The target is a CRM domain-containing protein from Gammaproteobacteria.

Target sequence: MQLAEKQKPSEKQKKYLRSLAHGRDPVVLLGARSTGDSGLSAAAVAEMEVALKAHELVKVRARVGSRDERNAMFASLAERTGSTLVQRIGNVGVFYRPHRDKPRIILPAE

Starting antibody Fv, with VH and VL each numbered sequentially: VH: QVQLQESGPGLVKPSQTLSLTCSFSGFSFSTSFVIVGWIRQPSGKGLEWLAHIDTFDDKYYNPSLKSRLTISKDTSKNQVSLKITSVTAADTAVYFCAHLRGASGGFDYWGQGTLVTVSS VL: DIQMTQSTSSLSASVGDRVTITCRASQSIHGLLNWYQQKPGKAVKLLIYYADKLQSGVPSRFSGSGSGTDYTLTISSLQQEDFATYFCQQYNNRSRTFGQGTKLEIK

All structures and binding effects described here are computed predictions, not measurements.

## Trial 1: VH S32L

The mutation VH S32L, in CDR-H1, improves the modelled interface. Serine only grazes target L29, whereas leucine rests against target E47, probably using the nonpolar stem of the glutamate. Although VL R94 loses its packing against target G23, the leucine becomes part of the baseline.

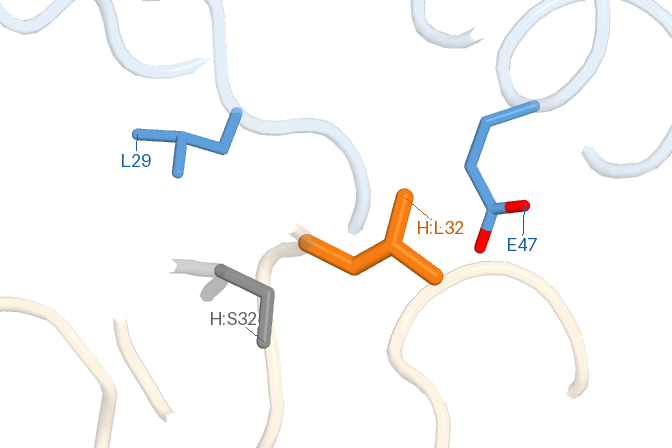
VH S32L near target L29 and E47, with the old side chain gray, the new one orange and target residues blue. Each close-up shows one of several predicted models, with close polar atoms joined by dashes; the text counts only contacts that most of the models share.

## Trial 2: VL H30F

With VL H30F in CDR-L1, the modelled interface is essentially unchanged. Both rings lie against target L20, so the more hydrophobic phenylalanine seems to add little. The baseline keeps histidine.

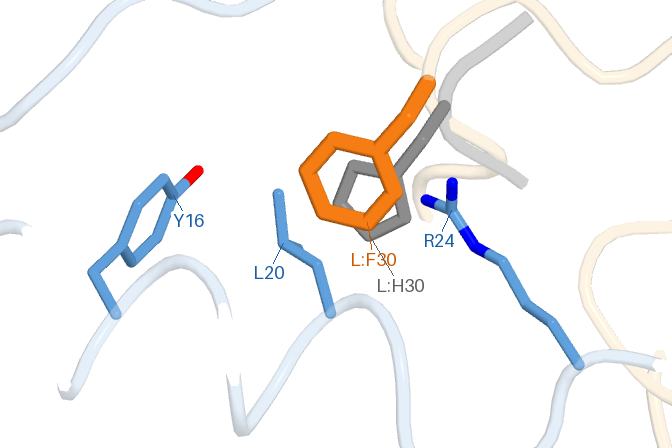
VL H30F with target Y16, L20 and R24.

## Trial 3: VL N92E

VL N92E, in CDR-L3, leaves the modelled interface about level. Asparagine brushes target G23 and R24, while glutamate forms a salt bridge with that arginine. The cost of removing water from the charges may cancel the gain, and the mutation is not kept.

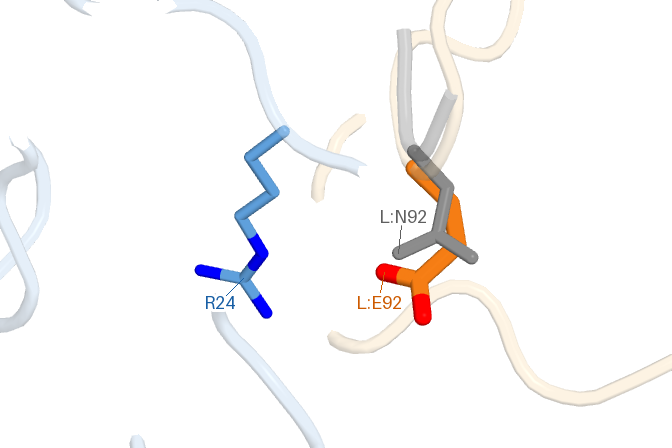
VL N92E beside target R24.

## Trial 4: VL R94I

When CDR-L3 receives VL R94I, the modelled interface deteriorates. Arginine hydrogen-bonds to the backbone of target R24 and pairs with target D25, though it lies near the positive target K59. Isoleucine offers only a backbone hydrogen bond to target G23. Elsewhere, VH H52 gains a hydrogen bond to target D25 and VH L32 leaves target E47. The losses apparently outweigh any relief from repulsion, so arginine stays.

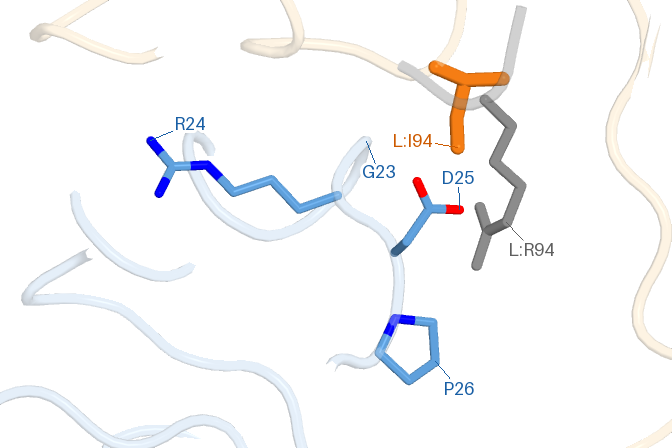
VL R94I with target G23, R24, D25 and P26.

## Trial 5: VL Y50K

VL Y50K puts lysine in CDR-L2, and the modelled interface deteriorates sharply. Tyrosine lies against target A54, H55 and R104 and has a backbone hydrogen bond with the last. The lysine variant cannot be placed reliably, so its contacts are unknown. Plausibly, a thin, positive side chain is a poor substitute for a ring beside a target arginine.

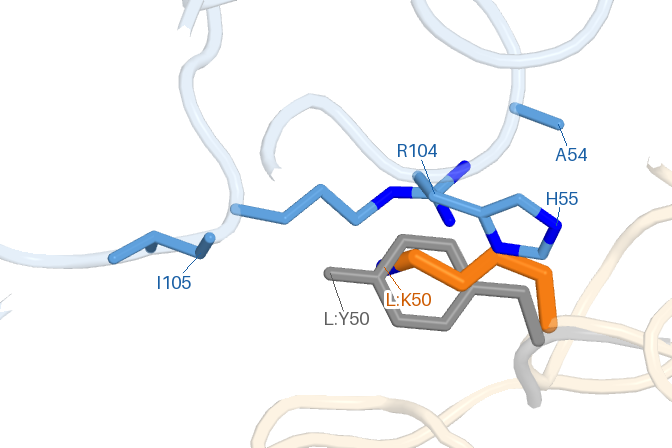
VL Y50K with target A54, H55, R104 and I105.

## Trial 6: VL L32E

After VL L32E in CDR-L1, the modelled interface deteriorates greatly. Leucine leans on target R24, and glutamate yields no dependable binding geometry. An acid might seem a natural partner for arginine, but the result suggests that this position needs nonpolar packing.

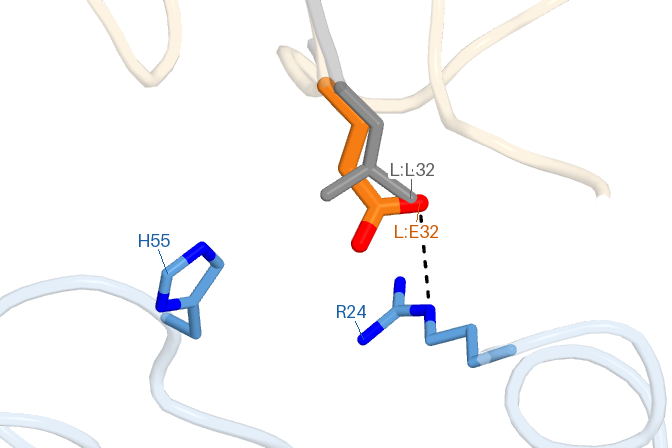
VL L32E near target R24 and H55.

## Trial 7: VH G102M

The CDR-H3 mutation VH G102M makes the modelled interface deteriorate severely. Glycine scarcely reaches target V27. Methionine contacts both target V27 and V28, but the neighbouring VH A103 loses target E47. The loop may depend on the small size or backbone freedom of glycine, which added contacts cannot replace.

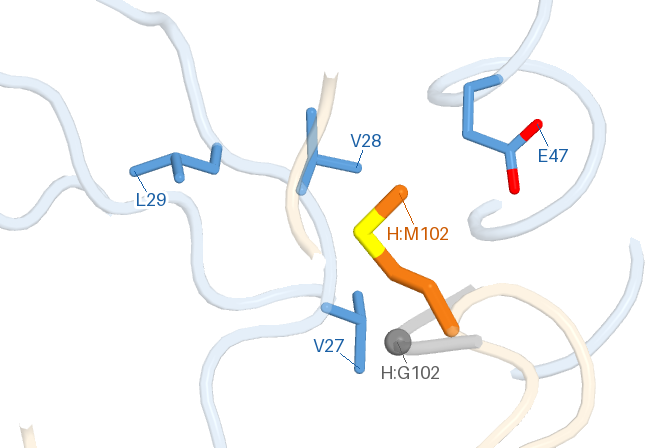
VH G102M with target V27, V28, L29 and E47.

## Trial 8: VL R96Y

With VL R96Y in CDR-L3, the modelled interface deteriorates steeply. Arginine forms a salt bridge with target D25, which neutral tyrosine cannot reproduce. No trustworthy arrangement emerges for the variant, consistent with that charge pair being an anchor.

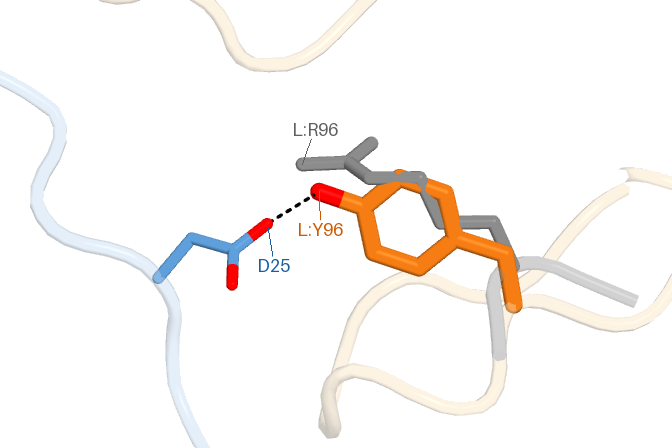
VL R96Y beside target D25.

## Trial 9: VL Y91L

VL Y91L, also in CDR-L3, makes little difference to the modelled interface. The tyrosine's hydrogen bond to target H55 disappears, and leucine only skims target R24. Meanwhile, VH F33 loses target P26, VH D54 meets target L29, and VH F56 gains contact with target L30 and a backbone hydrogen bond to target R63. These shifts may balance out. The baseline retains tyrosine.

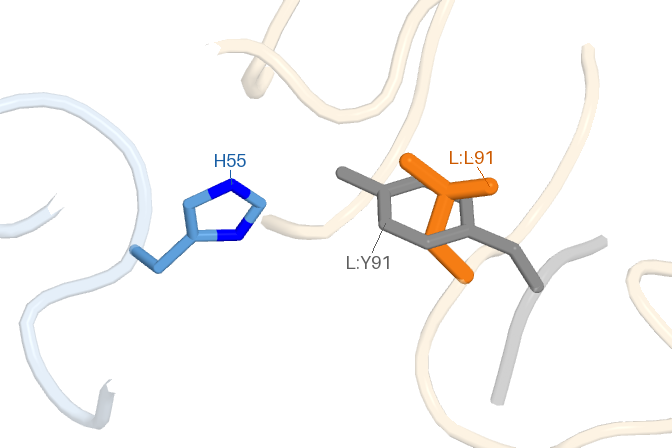
VL Y91L beside target H55.

## Trial 10: VH A103L

VH A103L enlarges a CDR-H3 side chain, and the modelled interface deteriorates. Leucine touches the same target helix residues as alanine: E47, V50 and A51. However, VH L32 loses target E47 and VH F33 loses target V28, suggesting that the extra bulk displaces CDR-H1.

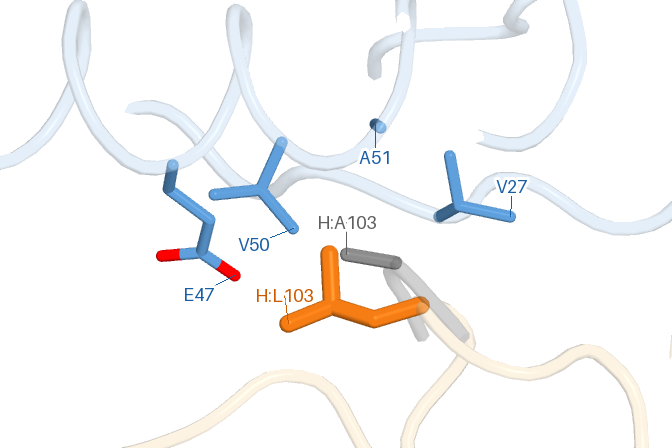
VH A103L with target V27, E47, V50 and A51.

## Trial 11: VL Y50F

When VL Y50F removes a hydroxyl from CDR-L2, the modelled interface deteriorates. Phenylalanine preserves the packing with target A54, H55 and R104, but the backbone hydrogen bond with that arginine is gone. The setback is smaller than with lysine, so both ring and hydroxyl appear to contribute.

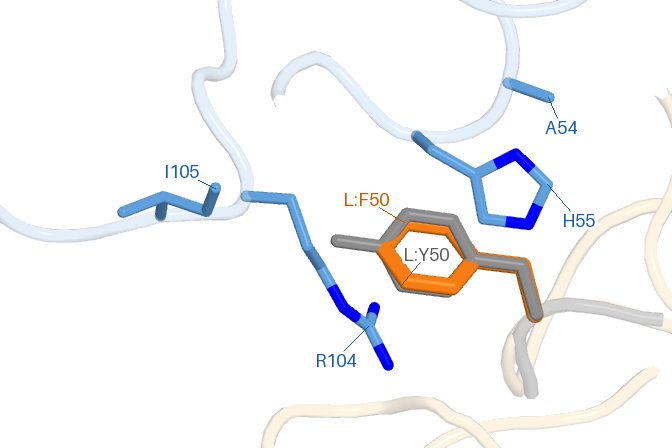
VL Y50F with target A54, H55, R104 and I105.

## Trial 12: VL G31V

VL G31V adds a side chain in CDR-L1, and the modelled interface improves. Glycine has no persistent partner, whereas valine sits against target R104. That arginine now shares a backbone hydrogen bond with framework VL G66 instead of VL Y50, and is no longer close to the like charge of VL K53. VL Y50 gains a hydrogen bond to target E56 and contact with target H99. Valine may thus settle the arginine in a more favourable place, and it joins VH S32L in the baseline.

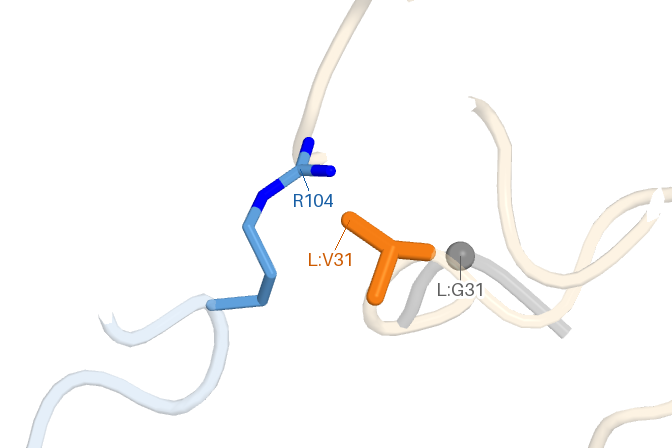
VL G31V beside target R104.

## Trial 13: VL K53R

With VL K53R in CDR-L2, the modelled interface improves. Lysine simply rests on target A54. Arginine hydrogen-bonds to the backbone of target K53, A54 and K102 and lies against target H99, probably because its guanidinium group can donate in several directions.

Nearby, framework VL Y49 meets target A54, VL Y50 hydrogen-bonds to target R24, and VL D52 fits against target R104. Packing is lost between VL Y50 and target H99, and between VL R94 and target G23. The mutation is carried into the baseline.

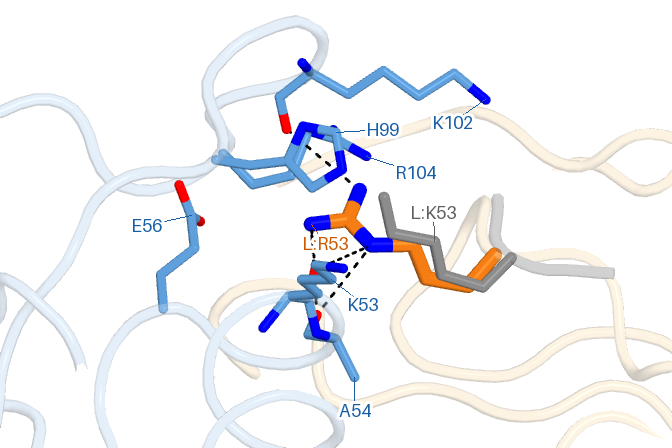
VL K53R with target K53, A54, H99 and K102.

## Trial 14: VL R53Y

At the same position, VL R53Y causes the modelled interface to deteriorate. Tyrosine touches target A54 but makes none of arginine's bonds to the target backbone. VL Y49 gains target H55, and VL Y50 trades its hydrogen bond to target R24 for contact with target H99. Packing seems unable to replace the polar network, so arginine remains.

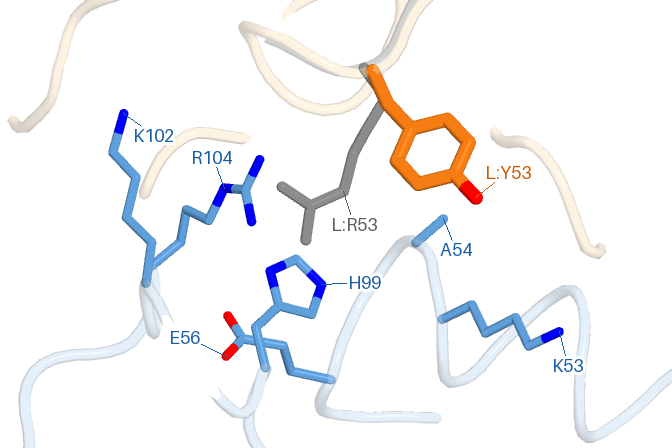
VL R53Y with target K53, A54, H99 and K102.

## Trial 15: VL D52E

VL D52E lengthens an acid in CDR-L2, and the modelled interface deteriorates. Glutamate keeps aspartate's packing and salt bridge with target R104 and adds a bridge to target K102, while VL R53 gains a hydrogen bond to target H99. Yet VL Y49 and VL R53 both lose their links to target A54, and VL Y50 loses its bond to target R24. The longer reach may unsettle the surrounding loop.

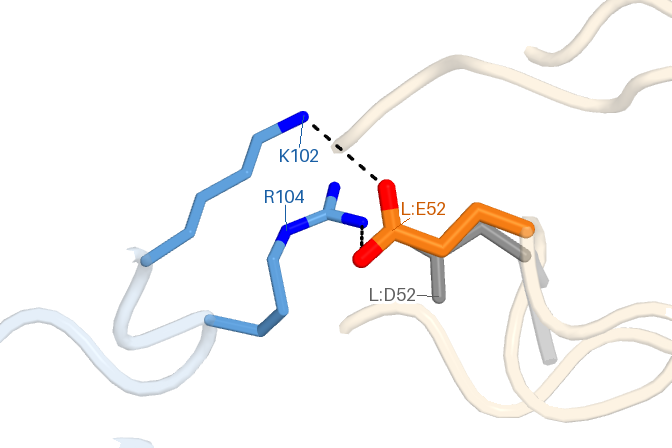
VL D52E with target K102 and R104.

## Trial 16: VL Y91L

VL Y91L is now made in the current baseline, where the modelled interface deteriorates drastically. Tyrosine here both hydrogen-bonds to target H55 and presses against it, and the leucine variant has no reliable placement. The same mutation is tolerated in trial 9, before VL G31V and VL K53R. One or both may leave less room for compensating shifts, so a mutation's effect cannot be assumed to transfer between backgrounds.

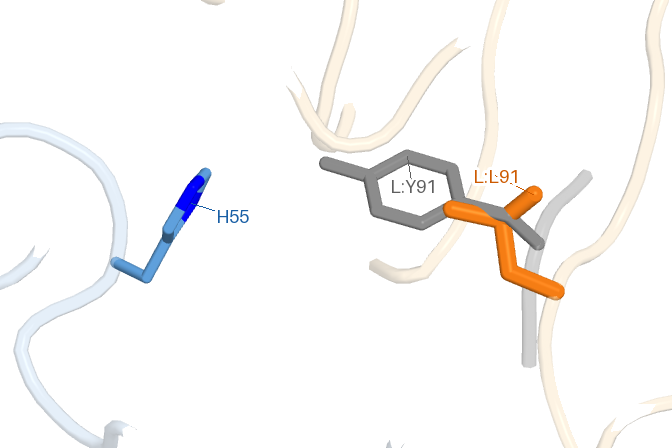
VL Y91L with target H55.

## Trial 17: VL D52G

When VL D52G removes the CDR-L2 acid, the modelled interface deteriorates sharply. The salt bridge and packing with target R104 dwindle to a glancing contact. VL Y50 loses its bond to target R24, VL R53 its bond to target A54, and VH L32 its contact with target E47, although VH F33 gains target L29. Together with trial 15, this suggests that both charge and length matter.

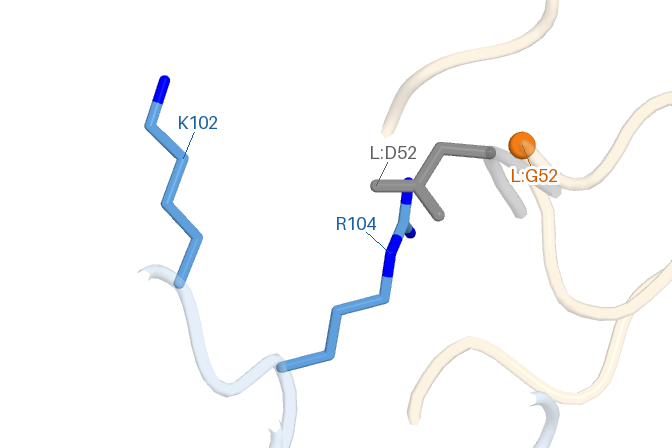
VL D52G with target K102 and R104.

## Trial 18: VL N93D

Following VL N93D in CDR-L3, the modelled interface deteriorates greatly. Asparagine shares a backbone-to-backbone hydrogen bond with target G23, while aspartate holds no lasting contact. VL Y50 loses its bond to target R24 and VL R53 lets go of target H99 and K102, though VH F33 gains target L29. The contacts do not explain why the new charge has such distant effects.

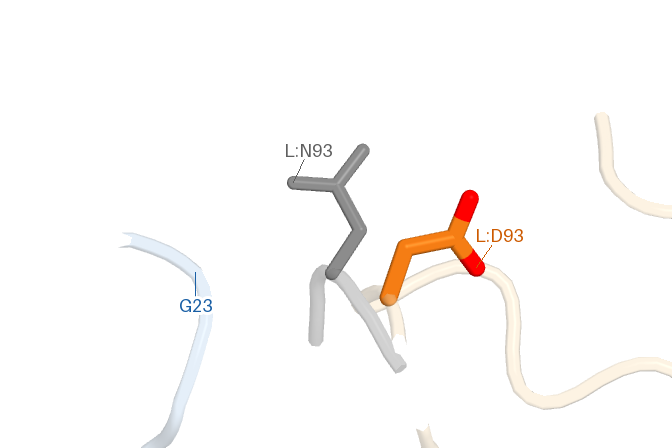
VL N93D beside target G23.

## What the predictions favour

The best design is the baseline from trial 13, carrying VH S32L, VL G31V and VL K53R. Its interface is modelled with confidence and is predicted to be much better than that of the starting design.

Final sequence: VH: QVQLQESGPGLVKPSQTLSLTCSFSGFSFSTLFVIVGWIRQPSGKGLEWLAHIDTFDDKYYNPSLKSRLTISKDTSKNQVSLKITSVTAADTAVYFCAHLRGASGGFDYWGQGTLVTVSS VL: DIQMTQSTSSLSASVGDRVTITCRASQSIHVLLNWYQQKPGKAVKLLIYYADRLQSGVPSRFSGSGSGTDYTLTISSLQQEDFATYFCQQYNNRSRTFGQGTKLEIK

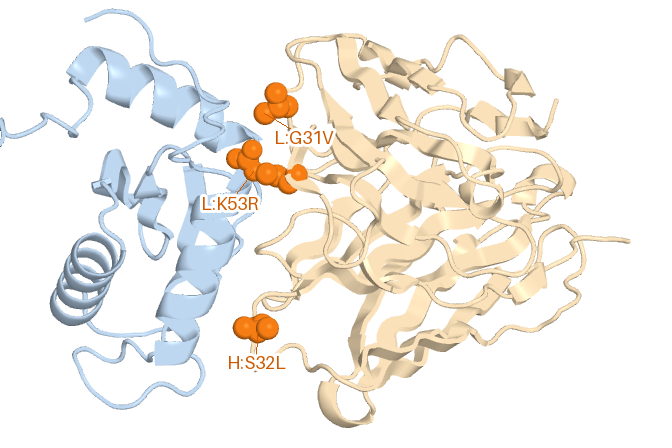
The final complex, with the target pale blue, the binder pale orange and side chains that differ from the start as orange spheres.

The predictions favour a close fit around target A54, H55 and R104: valine at VL 31, tyrosines at VL 50 and VL 91, a short acid at VL 52, and arginine at VL 53 to bond with the target backbone. Along target G23 to D25, they favour nonpolar leucine at VL 32, neutral asparagine at VL 93 and arginines at VL 94 and VL 96.

Near target E47, they prefer leucine at VH 32 and small residues at VH 102 and VH 103. The model also places aromatic VH F33 and VH F56 along target P26 to L29, and pairs VH D58 with target R61 and VH R101 with target E47, although no trial tests these positions.

The predictions argue against adding bulk at VH 102 or VH 103, removing the charged partners of target D25 and R104, and introducing the charges tried at VL 32, VL 50 and VL 93. An extra salt bridge or a larger side chain is not enough in itself, and has to be weighed against the neighbouring contacts it disturbs.